Scientist: The binder covers a patch of helices and loops on a DinB-like domain-containing protein from Deinococcus, where acidic side chains lie among aromatic rings and a few arginines.

The target is: MTASHAPAPRVLVLAELRRELRAWQAMNTQAERLHLTEARMQNAWTWRELLAHLTAWQEVTLARLRAAPDGAGLTYPAWAGGQNPDGQDLNAVNARIQAAARGQSWPQSHAAWERGFAEVLERAQTLSEDDLARPRDWLDGYTLLDVLRGTLTHHREEHRLGAQRWLDSQAGRTRAAER

The starting design, a 74-residue minibinder, is: MRYNRRQEMFFSILRRELPERAEEYRRIFLEGSDEEALEAVKEIAAGLSPERLPALAAFYRNLMIQREKARAAR

Folding the sequences together gives this model.
Amino acid sequence: MTASHAPAPRVLVLAELRRELRAWQAMNTQAERLHLTEARMQNAWTWRELLAHLTAWQEVTLARLRAAPDGAGLTYPAWAGGQNPDGQDLNAVNARIQAAARGQSWPQSHAAWERGFAEVLERAQTLSEDDLARPRDWLDGYTLLDVLRGTLTHHREEHRLGAQRWLDSQAGRTRAAER
Amino acid sequence: MRYNRRQEMFFSILRRELPERAEEYRRIFLEGSDEEALEAVKEIAAGLSPERLPALAAFYRNLMIQREKARAAR
């Protein structure tokens, strides 16, 4: 009987997060090159506002990771009233996030996003497989692995495909206009 | 119902533990009736690893709160 050689969950989620970081770095570069960081996408957000949105939710992930593994010192972001935002009115929360980000330049939003993603990876690397796998009362029965997968899903499944499609459509329009 | 980060975290559990039905359950929770959602919860509870049952309970509680808020806003 052959045993599975699938990577351990920690190894897999870290690899997936690193790949996602590289994909977003490439898209951010494309948006910069095409001068699209302040152009409005179909959902009325700019690219800058999209990164500010991602960064704000990274702060929730970071609050949990900084409290790992036992929940000591858990402090949710001020924009969430210091409380777990996952149970709050998402429209109201996202509106507060967008309002708070309105004064930021693209370099500020981009740097905040990149620093936040890097800290997620840095802190996740310090956690053992057992630390990541254990269901925790202070996470409502979720694991820290679930927390990392949530950040991955938010970037990859929720936002990246649409954001990349939009960038590709803009690049195609630029080429057509040059002809 | 818009993207809900806590809900998507729970759906990730379903995709790993109950992959054959995970997307159907997600559709039921996002679009189905209260009766369909309760029946899905019972089916999921029978199939999940016992240590995940607190997450299922928290998910269902949150889902019903969000549905109630959505009805009250009309």

Colleague: It meets that surface mainly through helices 1 and 4. Every structure and every shift in binding here is a computed prediction, not a measurement. Each round is compared with the baseline, the best design so far.

Scientist: Binder Gln66, in helix 4, has no consistent contact with the target. Could Q66N give a tighter hold?

Colleague: No, the predicted hold stays similar. The shorter amide only grazes target Leu90, and the starting design remains the baseline.

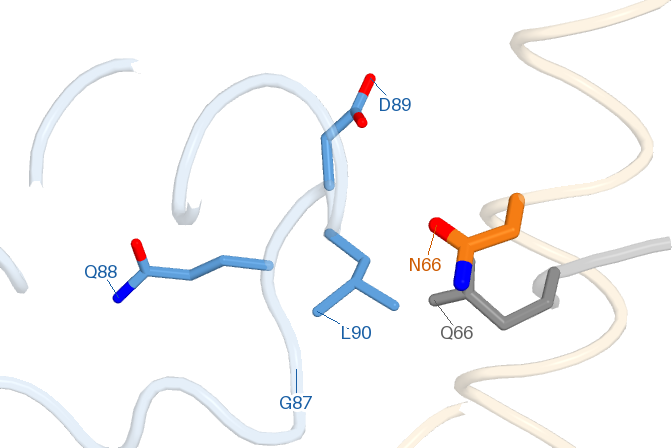
Q66N near target Gln88, Asp89 and Leu90, with the old side chain gray, the new one orange and target residues blue. In every panel, a dashed line is a polar contact in that particular model; the discussion ignores those that don't recur across predictions.

Scientist: Binder Phe10 in helix 1 and Ala55 in helix 4 both rest on target Tyr142. What is the expected outcome of F10V+A55V?

Colleague: Binding is expected to diminish, with no reliable placement of the binder, so neither change stays. Losing the ring may cost packing, and valine suits helices less well than alanine, but the effects can't be separated.

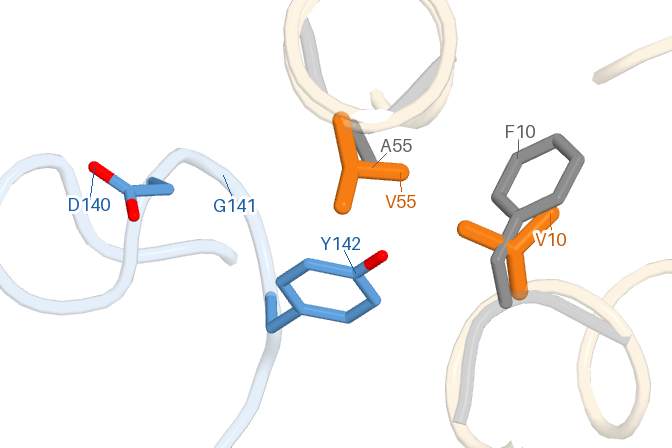
F10V+A55V laid onto the earlier pose, near target Asp140, Gly141 and Tyr142.

Scientist: Alongside those two, binder Ile13 in helix 1 lies against target Tyr142 and Asp146, while Glu51 in helix 4 grazes target Pro135. Could F10I+I13N+E51F+A55N boost binding?

Colleague: No, it is predicted to reduce binding, and the baseline stands. The pose is too uncertain to read contacts from. Polar asparagines may be poor replacements for the nonpolar groups around Tyr142.

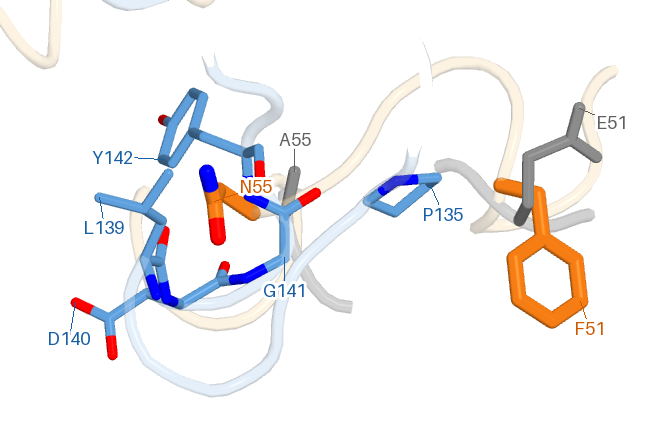
E51F+A55N laid onto the earlier pose, near target Pro135, Asp140 and Tyr142.

Scientist: Binder Arg6 in helix 1 touches target Asp86 and Tyr142 and forms a salt bridge with Asp140. Further along, Arg16 sits against target Arg149, and in helix 4 Arg52 pairs with target Asp146. With Ile13 changed too, does R6A+I13F+R16E+R52E weaken or strengthen binding?

Colleague: It weakens predicted binding and is dropped. No dependable pose emerges. Removing both salt-bridging arginines plausibly outweighs any relief of the repulsion with Arg149.

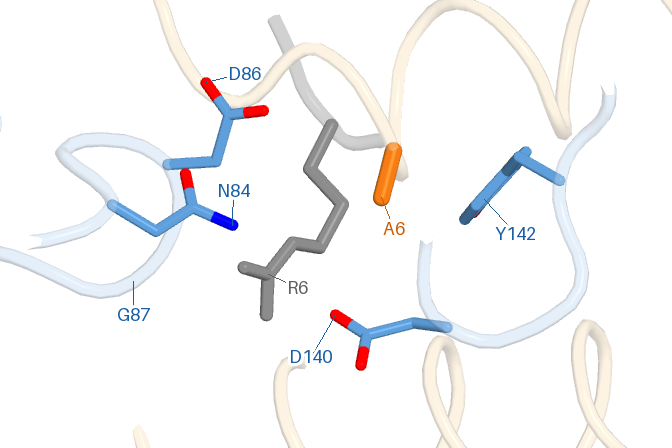
R6A laid onto the earlier pose, near target Asp86, Asp140 and Tyr142.

Scientist: Tyr3, in the binder's opening loop, leans on target Glu158. Could Y3H+R52H, which also replaces the partner of target Asp146, tighten the hold?

Colleague: No, a looser hold is predicted, with the binder's position unresolved, so the baseline stays. Histidine is short and mostly neutral, probably a poor substitute in a salt bridge, though the lost tyrosine may also matter.

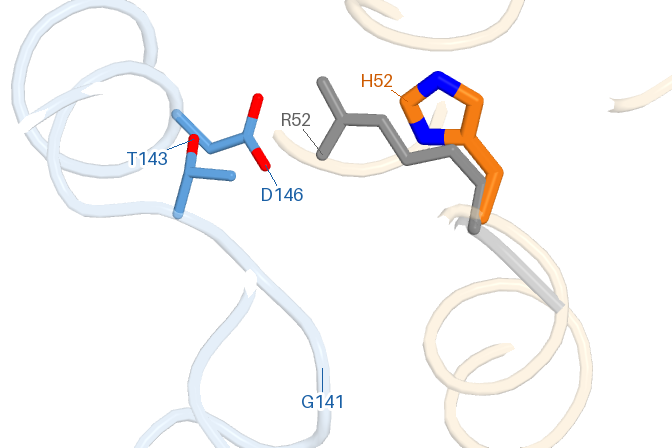
R52H laid onto the earlier pose, near target Gly141, Thr143 and Asp146.

Scientist: What should we expect from E51I, where the binder's glutamate only brushes target Pro135?

Colleague: Binding is expected to be about unchanged, so it isn't kept. Isoleucine settles against the proline ring, but the pose shifts and binder Arg16 loses its packing with target Arg149. The gain and loss may cancel.

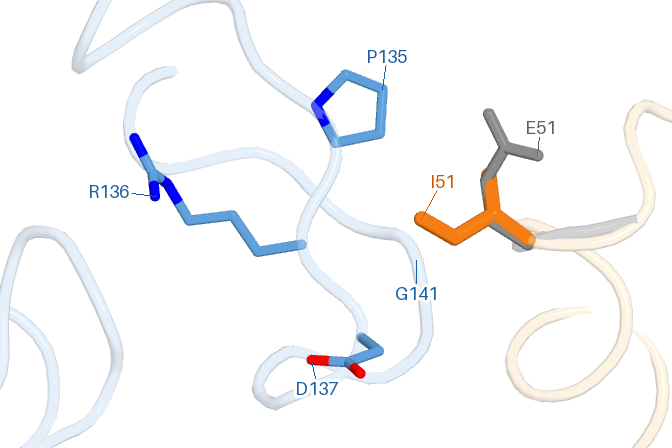
E51I near target Pro135 and Asp137, with the old binder laid onto the new pose.

Scientist: Binder Tyr3 meets target Glu158, and its neighbor Asn4 has no regular partner. Arg5 in helix 1 lies on target Trp57 near Arg64, and Ala58 in helix 4 skims target Asp140. Could Y3G+N4M+R5E+A58I boost binding?

Colleague: No, predicted binding stays about level, and the baseline stands. In a shifted pose, binder Met4 meets target Thr153, Glu157 and Glu158, Glu5 meets target Gly150 and His154, and Ile58 meets target Asp140. Earlier packing by Tyr3 and Arg16 is lost, so this looks like an exchange of contacts.

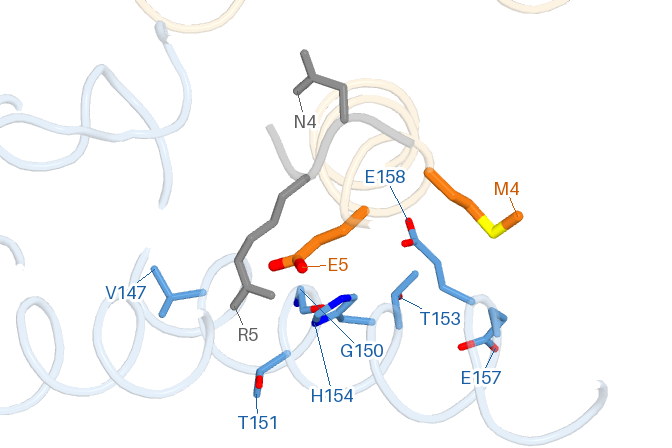
N4M+R5E near target Gly150, Thr153, His154, Glu157 and Glu158.

Scientist: Binder Glu8 in helix 1 has no lasting contact. In helix 4, Glu51 grazes target Pro135, Pro54 grazes target Asp140 and Gly141, and Ala58 grazes that same aspartate. Does E8H+E51D+P54R+A58G weaken or strengthen binding?

Colleague: It greatly strengthens predicted binding and becomes the baseline. Binder Arg54 forms a salt bridge with target Asp137, hydrogen-bonds to its backbone and lies along Asp140 and Gly141. Binder Asp51 rests on target Pro135, His8 brushes target Glu158, and Gly58 has no stable contact. Binder Asn4 and Arg5 also gain bonds to the target backbone at Gly87 and Asp86. An arginine reaching into an acidic loop is an appealing explanation, but the credit belongs to the set.

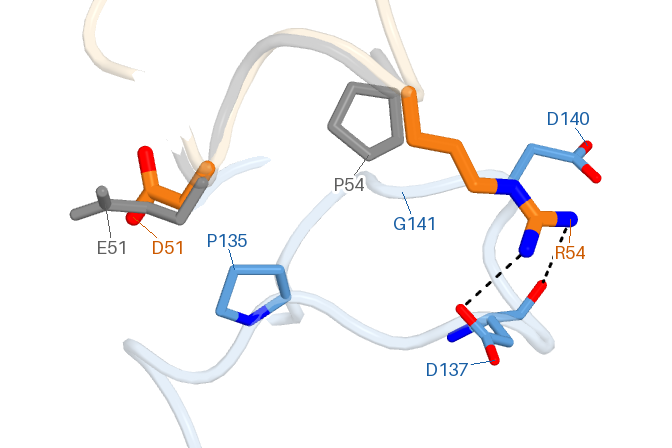
E51D+P54R near target Pro135, Asp137, Asp140 and Gly141.

Scientist: Binder Phe10 now only skims target Tyr142, while Arg54 engages that acidic loop. Could F10Q+R54E give a tighter hold?

Colleague: No, the modelled hold is looser, and both are dropped. Binder Gln10 hydrogen-bonds to Tyr142 and Glu54 pairs with target Arg149, but the pose shifts, and the bridges to target Asp137 and Asp140 disappear. The acidic loop may repel the glutamate.

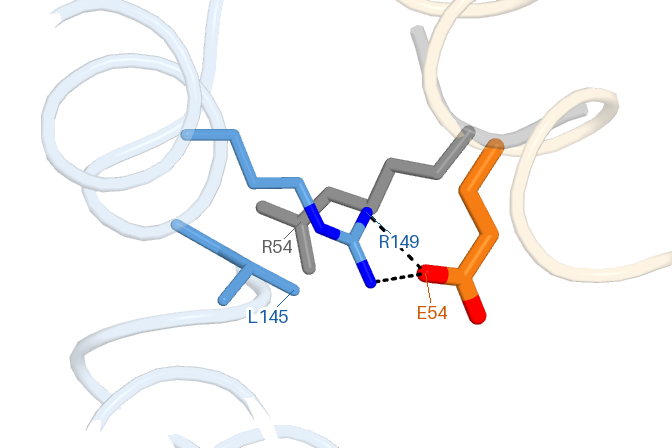
R54E near target Leu145 and Arg149, with the old binder laid onto the new pose.

Scientist: In this baseline, binder Gln66 hydrogen-bonds to the backbone of target Gly87. What is the expected outcome of Q66G?

Colleague: Much diminished binding is expected, so glutamine stays. Glycine makes no lasting contact, and binder Asn4, Arg5 and Arg54 lose contacts too. Asparagine is tolerated in the starting design, where this position has no bond to lose. Here glycine removes one and may also loosen the helix.

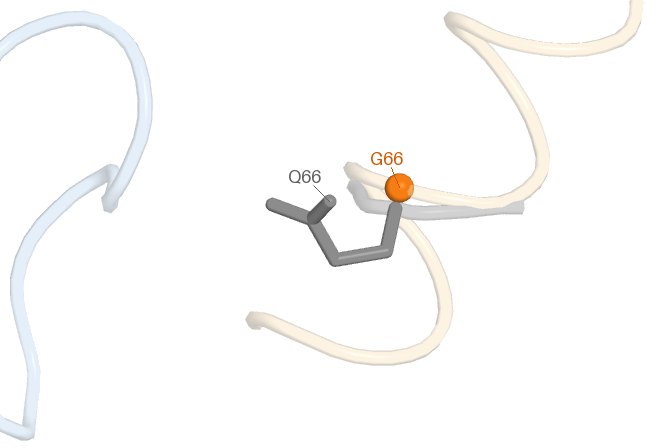
Q66G, with the old binder laid onto the new pose and no target residue close enough to draw.

Scientist: Binder Ile13 rests on target Tyr142. Could I13L boost binding?

Colleague: No, it is predicted to reduce binding sharply, and isn't kept. Leucine still meets Tyr142. Despite some new contacts elsewhere, binder Asn4 and Arg5 lose their bonds to target Gly87 and Asp86. Side-chain shape may matter, but the local contacts don't explain so large a drop.

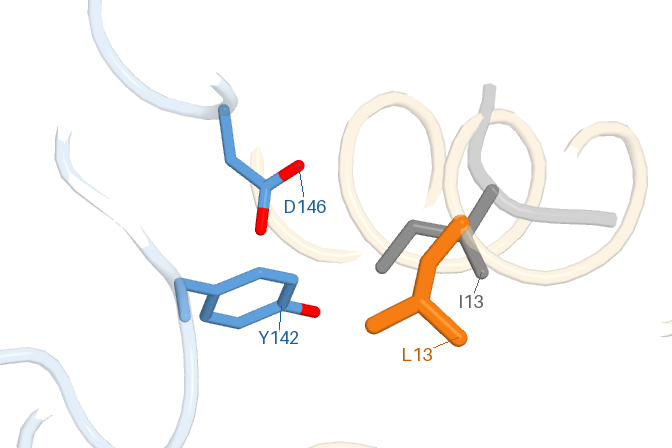
I13L near target Tyr142 and Asp146.

Scientist: Binder Arg5 touches target Trp57, Leu90 and His154, shares a backbone bond with Asp86 and pairs with Glu158. Does R5D weaken or strengthen binding?

Colleague: It strengthens predicted binding and joins the baseline. Asp5 keeps contact with Trp57 and Asp86 and forms a salt bridge with target Arg64. As the pose shifts, binder Asn4 trades target Gly87 for Asp86. Complementing Arg64 probably helps. Charge alone may not suffice, since glutamate here, in the earlier combination, points elsewhere.

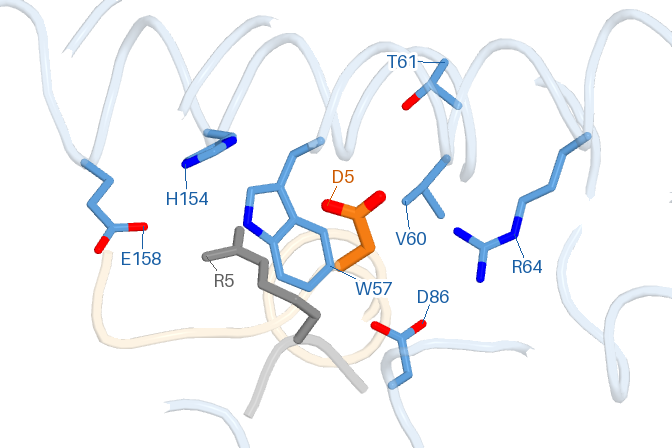
R5D near target Trp57, Arg64, Asp86, His154 and Glu158.

Scientist: Binder Ile13 now touches both target Tyr142 and Asp146. Could I13W tighten the hold?

Colleague: No, a far looser hold is predicted, so isoleucine stays. Tryptophan meets Tyr142 and makes a backbone hydrogen bond with Asp146, but the losses include binder Arg52's salt bridge to that aspartate. Taken with leucine, this suggests a site sensitive to shape as well as bulk.

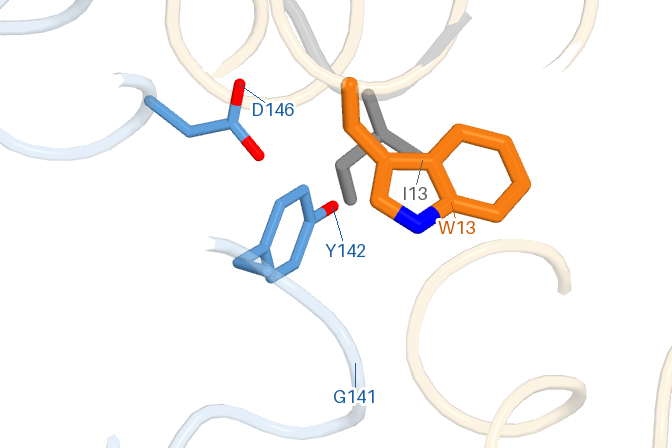
I13W near target Gly141, Tyr142 and Asp146, with the old binder laid onto the new pose.

Scientist: Binder Arg6 has packing and backbone bonds with target Asp86 and Tyr142, plus its bridge to Asp140. What do we expect from R6N?

Colleague: Essentially unchanged binding is expected, leaving the baseline as it is. Asparagine loses the bridge but keeps the Asp86 and Tyr142 contacts and adds a hydrogen bond to the tyrosine, which may compensate.

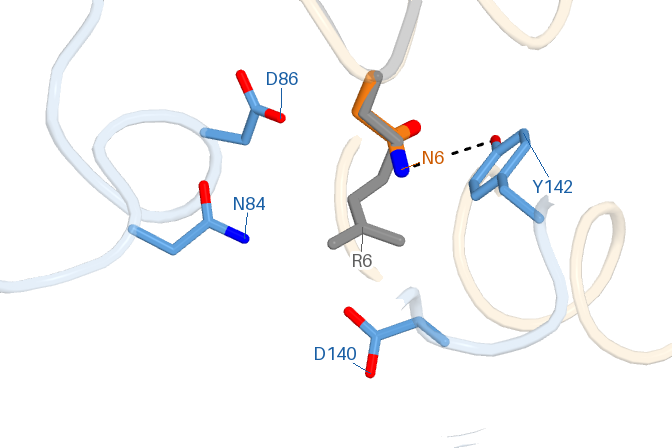
R6N near target Asp86, Asp140 and Tyr142.

Scientist: Binder Lys69, in helix 4, lies against target Gln88 and Asp89. Could K69N boost binding?

Colleague: No, modelled binding stays about level, and lysine remains. Asparagine keeps only the Asp89 contact, suggesting that length and charge matter little at this edge.

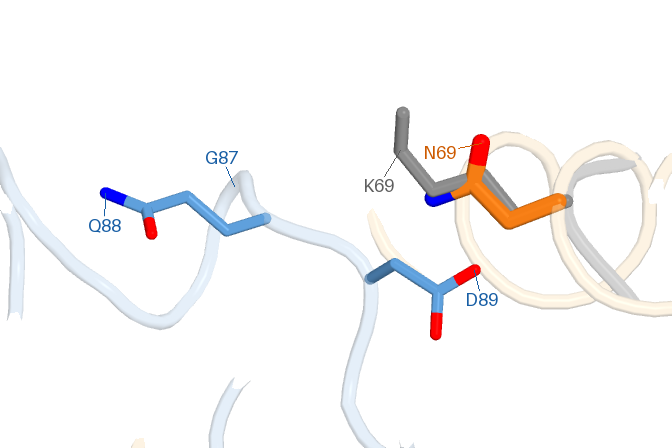
K69N near target Gly87, Gln88 and Asp89.

Scientist: In the binder's opening loop, Arg2 makes a backbone hydrogen bond with target Glu158, and Tyr3 just brushes target Leu90 and Glu158. Does R2Q+Y3M weaken or strengthen binding?

Colleague: It strengthens predicted binding, and both carry forward. Gln2 settles against target Trp45 and Leu90, while Met3 lies against Glu158 and takes over the backbone bond. Binder Ser12 and Arg15 gain contact with target Arg149 and Thr153, although Arg15 also nears the like-charged target Arg156. Together the changes may seat the loop and helix 1 better.

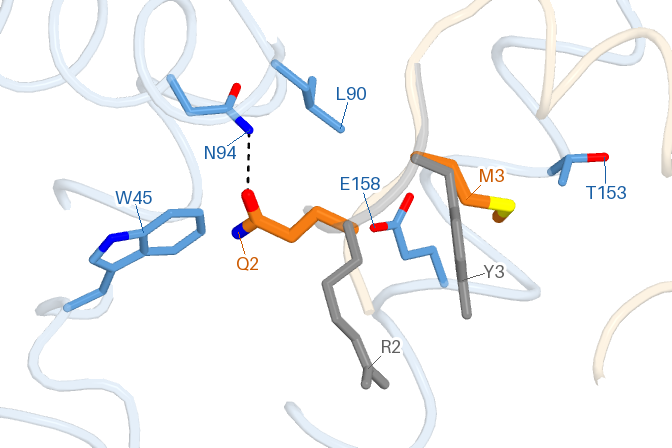
R2Q+Y3M near target Trp45, Leu90 and Glu158.

Scientist: Which design comes out best overall?

Colleague: The one carrying R2Q+Y3M+R5D+E8H+E51D+P54R+A58G. It is predicted to bind far better than the start, with a confidently modelled interface.

Its sequence is: MQMNDRQHMFFSILRRELPERAEEYRRIFLEGSDEEALEAVKEIAAGLSPDRLRALAGFYRNLMIQREKARAAR

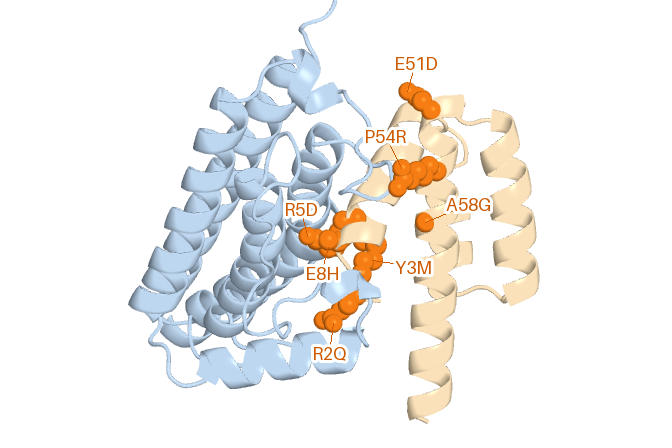
The final complex, with the target pale blue, the binder pale orange and side chains that differ from the start as orange spheres.

Scientist: So what does this target want from a binder?

Colleague: The predictions favor nonpolar packing around target Tyr142 from binder Met9, Phe10, Ile13 and Ala55, with isoleucine clearly preferred over leucine or tryptophan. Around that center they favor locally matched charges: binder Asp5 with target Arg64, Arg52 with target Asp146, and Arg54 with target Asp137. Of those pairings, only the first is supported by a change made alone.

They also favor binder Gln66 bonding to the backbone of the target's Asp86 to Leu90 stretch, and Gln2 with Met3 in the opening loop. Binder positions 6 and 69 tolerate asparagine. The things to avoid are glycine at 66, reshaping position 13, and combinations that replace Phe10 or remove the positive charge at 52 or 54.